# Mutating a minibinder against a minor capsid protein

The target is a minor capsid protein from the Terrabacteria group, or possibly one domain of it. Its binding site combines the largely nonpolar N-terminal segment, an adjoining helix and a strand surface bearing both hydrophobic and charged side chains.

Target sequence: MMPIPRRLLRQACTVRVPRDSFYRGEYEEPVTIGRVCYEPASSIGGTANSGGSPHQEQNPVRGTLFIDPRASEGAFEVPAGSLVKVDGMETEAVVRECAAIMCGGRVHHWEVVLK

Starting minibinder, 70 residues: SIRKEVEEKVKELRKIFKKNGKGSEESLKYAEDILKWLEKNVEFIKDKYLKSAKRLMKMYVKAIKLDLAQ

Here is the predicted structure of the unmutated complex.
């Protein structure tokens, strides 16, 4: 698997990890991850509704954040429930899932799904 | 296997990058052909690796187009 193209790793984000997984509103001090790439979701609304419920999507994905453990500065596996703000976003997004993409027995990169 | 086929196609793309140094019309054509193949052959597969390979190939097409546009 080829590495994420370095010239697309141009963004930074701040991450606030939940202090305890059961406590709400308590987070660790913000940390920064540099040299990341954020891909916004392109089509969350406007889906064909074939006459069903008016609510087709609950908790829509806002986009995916790409982190390279070798190229991204300060990289770590971001826990679900963390708050992430990528450069240019107005509000923090919630981490739905942090998927580790494995290659050769190592993490090739993380795909962090934001909602 | 589909993974093995993807790896062989990516290996050929790496050779094109080695020959040309950076994004070129040749690498763009080949990257787009790989992406078309992935869209056709991977769309119905739930393998995380293959889905990620498709996303990565989209990123490479974008990166090569930026190189060509300067």
């Amino acid at each position: 698997m080829m590495p994420i193209p370095r010239r697309l790793l141009r963004q930074a984000c701040t991450v606030r990890v939940p202090r305890d997984s059961f406590y709400r509103g308590e987070y660790e001090e913000p940390v920064t991850i540099g040299r990341v790439c954020y891909e916004p979701a392109s089509s969350i609304g406007g889906t064909a509704n074939s006459g069903g419920s008016p609510h087709q999507e609950q908790n829509p994905v806002r986009g995916t954040l790409f982190i390279d453990p070798r190229a991204s500065e300060g990289a770590f596996e971001v826990p679900a429930g963390s708050l992430v703000k990528v450069d240019g976003m107005e509000t923090e997004a919630v981490v739905r899932e942090c998927a580790a993409i494995m290659c050769g027995g190592r993490v090739h990169h993380w795909e962090v799904v934001l909602k | 296997s589909i993974r093995k086929e993807v790896e062989e196609k990516v290996k050929e793309l790496r050779k094109i990058f080695k020959k040309n140094g950076k994004g070129s019309e040749e690498s763009l054509k080949y990257a787009e052909d790989i992406l078309k193949w992935l869209e056709k052959n991977v769309e119905f597969i739930k393998d995380k690796y293959l889905k990620s390979a498709k996303r990565l190939m989209k990123m490479y097409v974008k990166a090569i187009k930026l190189d060509l546009a300067q």

Initially, the binder's first helix rests against target M2, while its third helix runs from target I101, H109 and E111, past F66, to P5, R7 and L8. Each variant is made from the best design so far and compared with it. All structures and binding outcomes described here are computed, and none has been measured.

## L56F

L56F, in the third helix, is predicted to destabilize the complex severely. The leucine lies against target M1, whereas the phenylalanine variant has no reliably modelled binding mode. A rigid ring may be too bulky here.

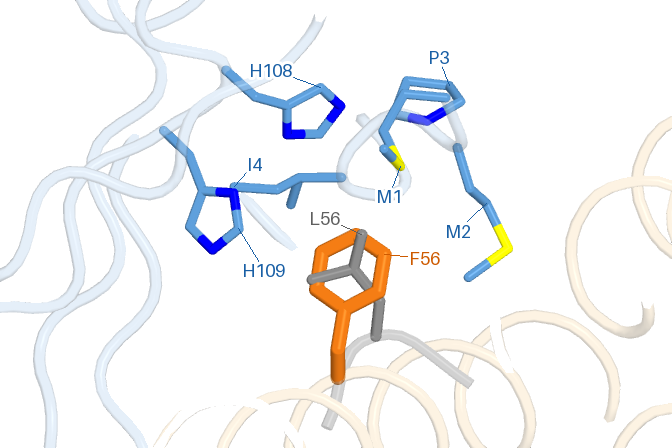
L56F near target M1, I4 and H109, with the old side chain gray, the new one orange and target residues blue. Throughout, dashed lines are the polar contacts of just the one model drawn; only those that persist from model to model count as bonds in the text.

## L13G and Y60V

With L13G in the first helix and Y60V in the third, predicted binding is reduced. Y60 covers target M2, P3 and P5 and hydrogen-bonds to the P3 backbone; valine retains only M2. Position 13 grazes target M2 either way, but glycine may weaken its helix, so either mutation could be responsible.

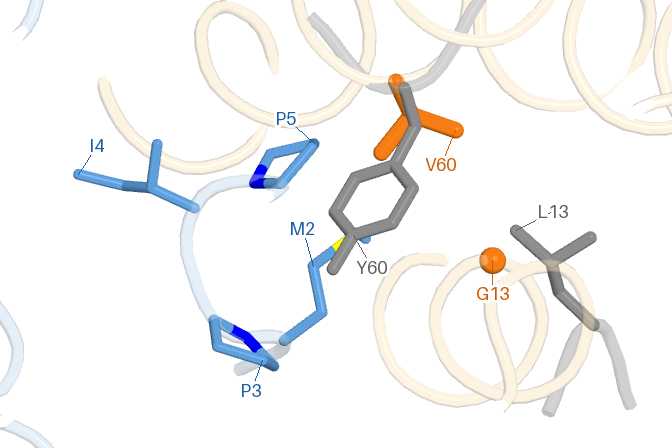
Y60V and L13G beside target M2, P3 and P5.

## S52Y

Computed binding goes down sharply with S52Y. This third-helix serine touches target I101 and hydrogen-bonds to H109 and E111. Tyrosine rests against I101 and E111 but makes neither bond, suggesting that the hydroxyl must sit close to the helix.

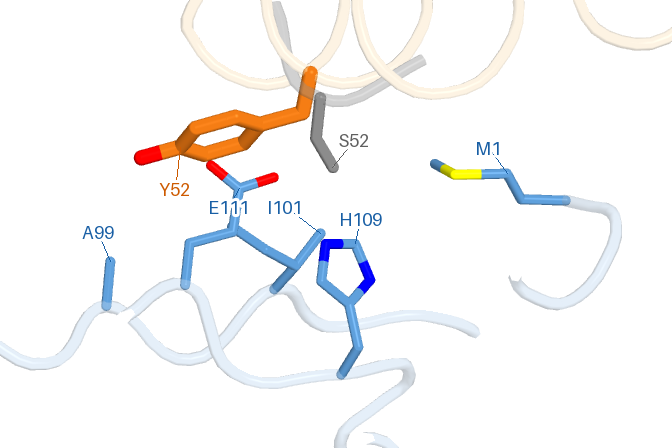
S52Y facing target I101, H109 and E111.

## K62M

K62M leaves predicted binding essentially unchanged, and lysine is retained. Both side chains reach from the third helix to target L8, so the hydrocarbon portion of lysine probably already supplies what methionine offers.

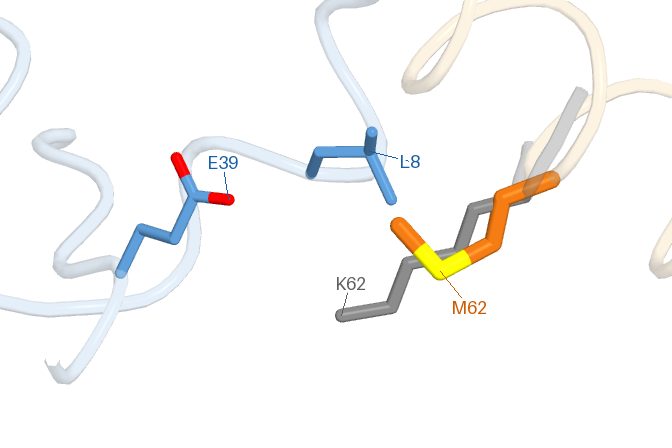
K62M with target L8 and E39.

## L66Q

Near the binder's C-terminus, L66Q is computed to be unfavorable. Leucine skims target L8, and glutamine skims R7 instead. Binder K62 and A63 lose L8, and binder D67 no longer lies against R7, suggesting that the polar replacement unsettles this end of the helix.

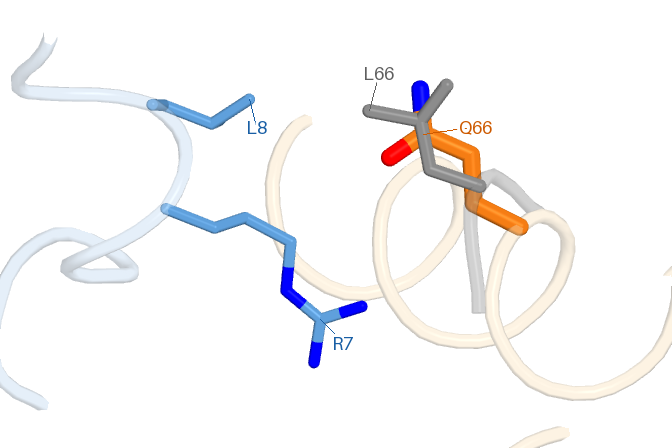
L66Q beside target R7 and L8.

## A63D

Predicted binding is about the same with A63D, which is not kept. Alanine nestles among target P5, R7 and L8. Aspartate keeps P5 and forms a salt bridge and a backbone hydrogen bond with R7. Losing L8, and bringing binder K22 near the equally positive R7, may offset those gains.

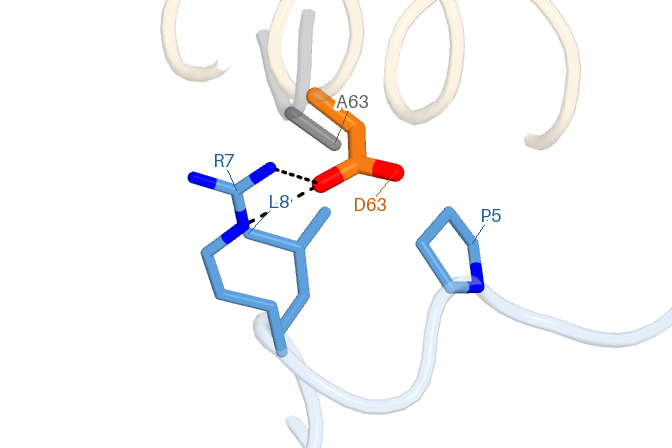
A63D among target P5, R7 and L8.

## I64W

I64W is predicted to destabilize the complex greatly. Isoleucine only brushes target R7, while tryptophan reaches target M2. Binder F17 loses M2, and binder K62 and A63 lose target L8, so the large ring appears to make its contact at its neighbors' expense.

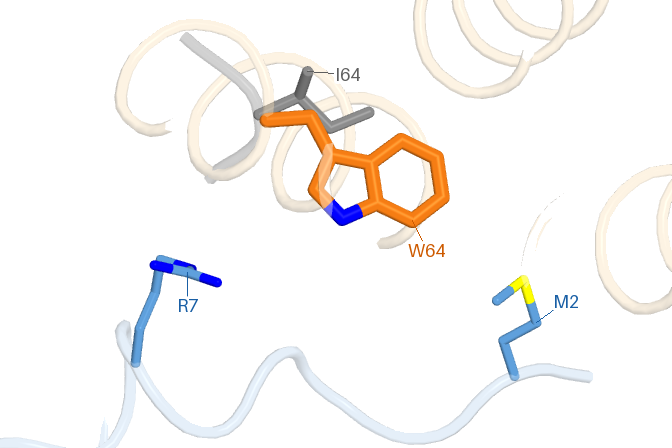
I64W with target M2 and R7.

## M59V

Computed binding goes down with M59V. From the middle of the third helix, methionine spans target P5, L8 and F66. Valine keeps P5 and F66 and meets target E39 but loses L8, probably because it is too short to cover the whole nonpolar patch.

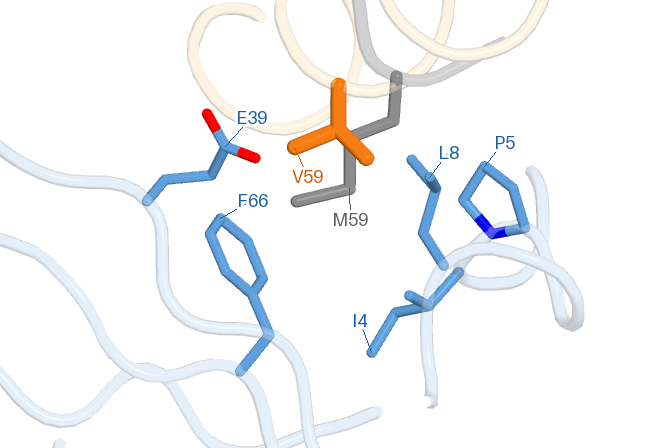
M59V near target P5, L8, E39 and F66.

## R55E

R55E is predicted to stabilize the complex and is carried forward. Arginine lies against target F66 and forms a salt bridge with E111. Glutamate gives up that bridge and scarcely reaches F66, while binder L56 gains target H109. These contacts do not readily explain the improvement, but the bridge appears dispensable.

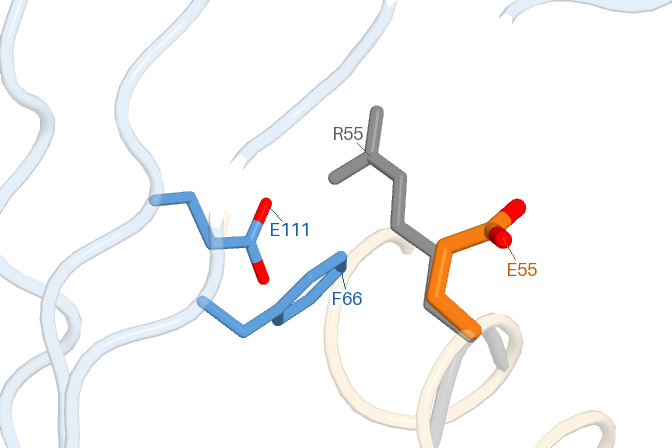
R55E beside target F66 and E111.

## R3I and A63Y

Together, R3I and A63Y are computed to be highly unfavorable. Beforehand, first-helix R3 has no persistent target contact and A63 fits against target P5, R7 and L8; afterwards, the binder cannot be placed with confidence. Tyrosine may crowd that space, but the two effects cannot be separated.

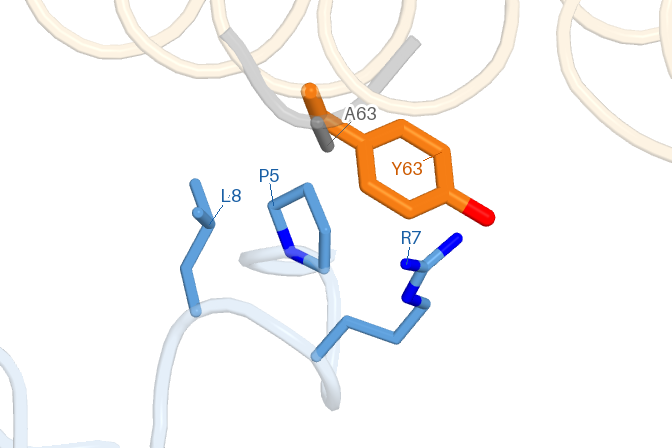
A63Y with target P5, R7 and L8.

## R3Q

Predicted binding is greatly reduced by R3Q alone. Neither residue holds a lasting target contact, and a shift of binder L56 from target H109 to I4 hardly explains the loss. This sensitivity also cautions against blaming the preceding result entirely on A63Y.

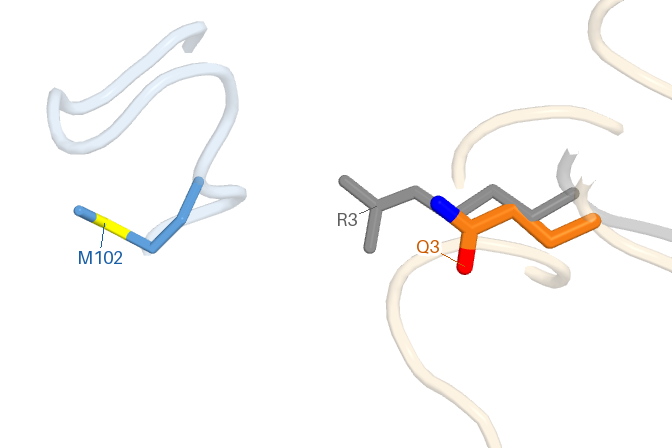
R3Q shown with target M102.

## V10M

Computed binding goes up with V10M, which joins R55E in the best design so far. In the first helix, valine touches target M2, whereas methionine reaches both M1 and M2. Binder L56 also trades target H109 for M2 and I4. The longer, flexible side chain plausibly encloses the nonpolar N-terminus more fully.

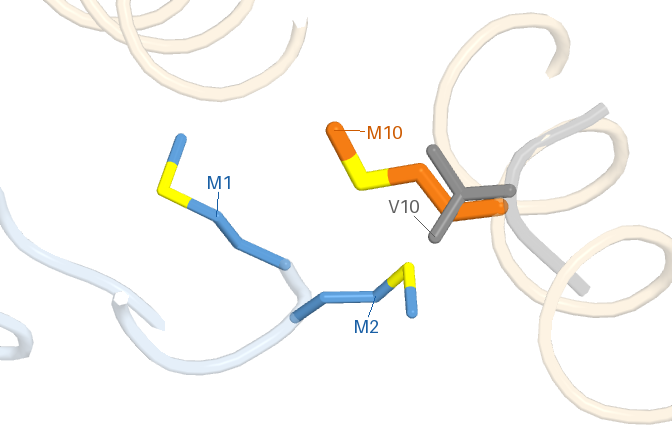
V10M against target M1 and M2.

## A53R and Y60W

The third-helix pair A53R and Y60W is predicted to destabilize the complex strongly. Tryptophan preserves tyrosine's contacts, including the hydrogen bond to target P3. Arginine presses on target M1, which alanine hardly reaches, and binder E7, M10 and Y49 all lose interactions with M1. That disruption suggests a cost from arginine, although neither mutation is tested alone.

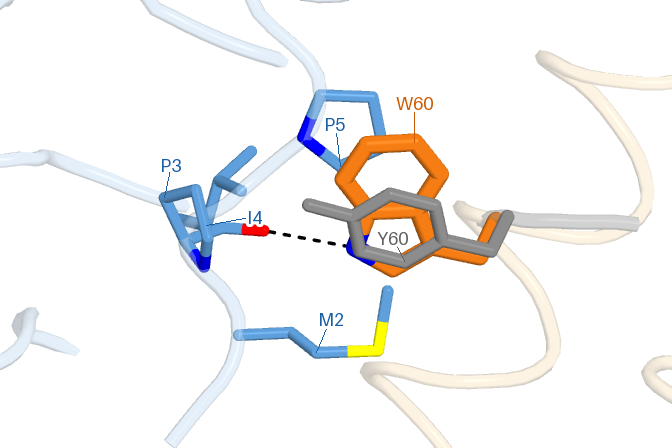
Y60W beside target M2, P3 and P5.

## R14E

R14E makes no appreciable difference to predicted binding and is not adopted. In the best design so far, this first-helix arginine only skirts target M1, M2 and P3; glutamate rests on M2. Charge seems to matter little here.

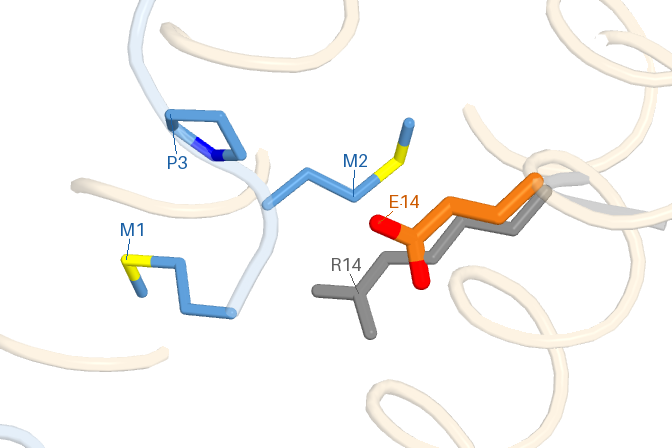
R14E near target M1, M2 and P3.

## K22E and A63Q

Combining K22E with A63Q reduces predicted binding. Loop position 22 makes no consistent target contact in either form. Glutamine at 63 keeps target P5 and R7 but loses L8. That loss alone is an incomplete explanation, since A63D also loses L8 without a net penalty.

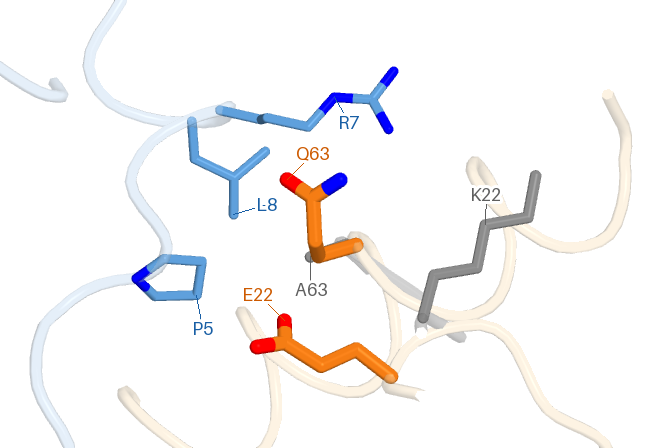
A63Q and K22E with target P5, R7 and L8.

## M59T

M59T is computed to be very unfavorable. Methionine's contacts with target P5, L8 and F66 give way to a complex too uncertain to interpret. Threonine is short and branched like valine but also polar, which may suit this patch even less.

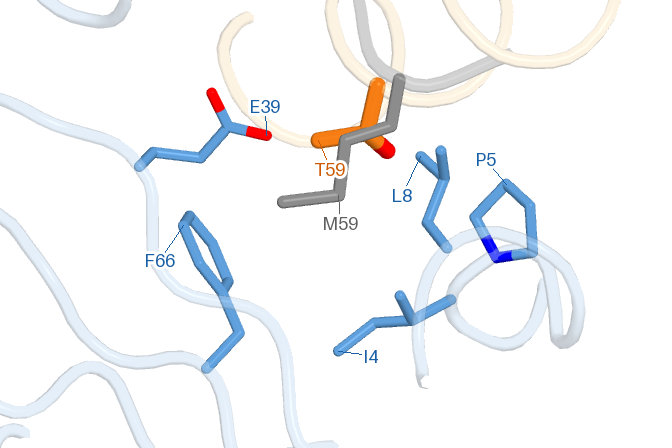
M59T near target P5, L8 and F66.

## Y60K

With Y60K, computed binding goes down. Lysine still reaches target M2 and P5 but loses both the packing and the backbone hydrogen bond at P3. A flexible chain appears to be a poor substitute for a hydrogen-bonding ring.

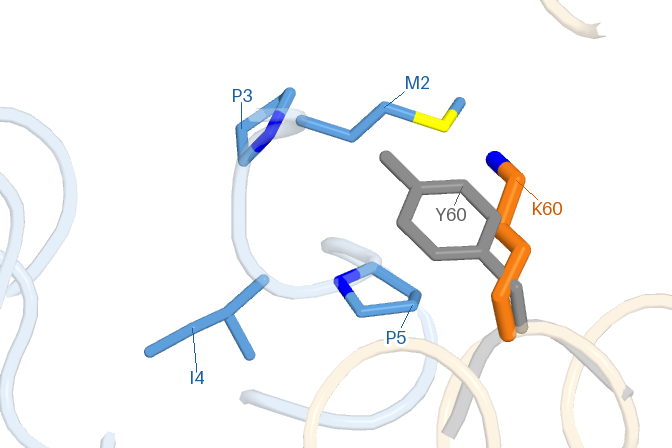
Y60K beside target M2, P3 and P5.

## L56I and D67E

Predicted binding is improved by L56I with D67E, and both third-helix mutations are kept. Isoleucine retains target I4 and exchanges M1 and M2 for H109. Glutamate preserves the salt bridge to target R7 and also lies against it, while binder L66 takes over from A63 in touching R7. Either the altered branching or the longer acid could account for the gain.

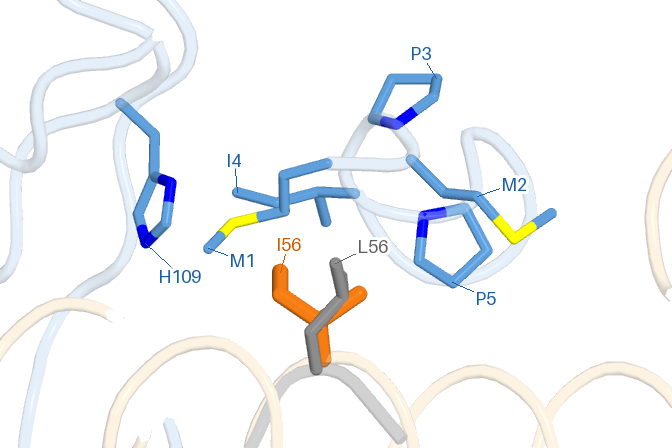
L56I among target M1, M2, I4 and H109.

## The design with V10M, R55E, L56I and D67E

The best design overall carries these four mutations. Its interface is confidently modelled, and predicted binding is greatly improved over the start.

Final sequence: SIRKEVEEKMKELRKIFKKNGKGSEESLKYAEDILKWLEKNVEFIKDKYLKSAKEIMKMYVKAIKLELAQ

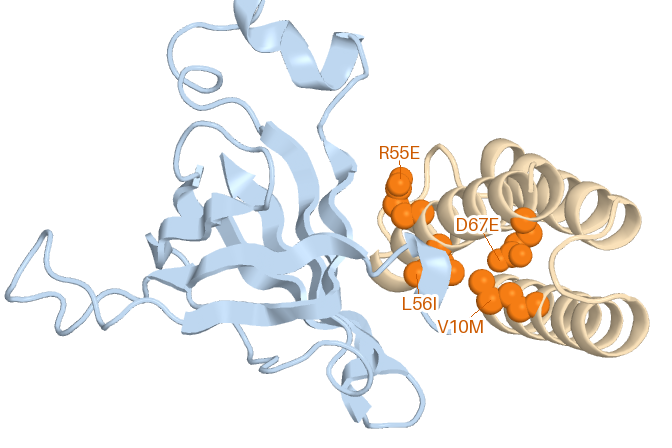
The whole final complex, with the target pale blue, the binder pale orange and side chains that differ from the start as orange spheres.

## What this target wants from a binder

The predictions favor nonpolar enclosure of the target's N-terminus. Binder M10, L13, F17 and Y49 surround target M1 and M2, and binder E7 hydrogen-bonds to the M1 backbone. Along the third helix, they favor a small hydrogen-bonding serine at 52, a medium aliphatic residue at 56, a long, flexible methionine at 59 and tyrosine at 60. Glutamate is preferred to arginine at 55, and an acid at 67 pairs with target R7.

The predictions argue against large rings at binder positions 52, 56 and 64, short branched residues at 59, lysine at 60 and glutamine at 66. Alanine suffices at 63, though aspartate is tolerated, and positions 14 and 62 allow some change. Binder R3 is best retained, even though its contacts do not reveal why.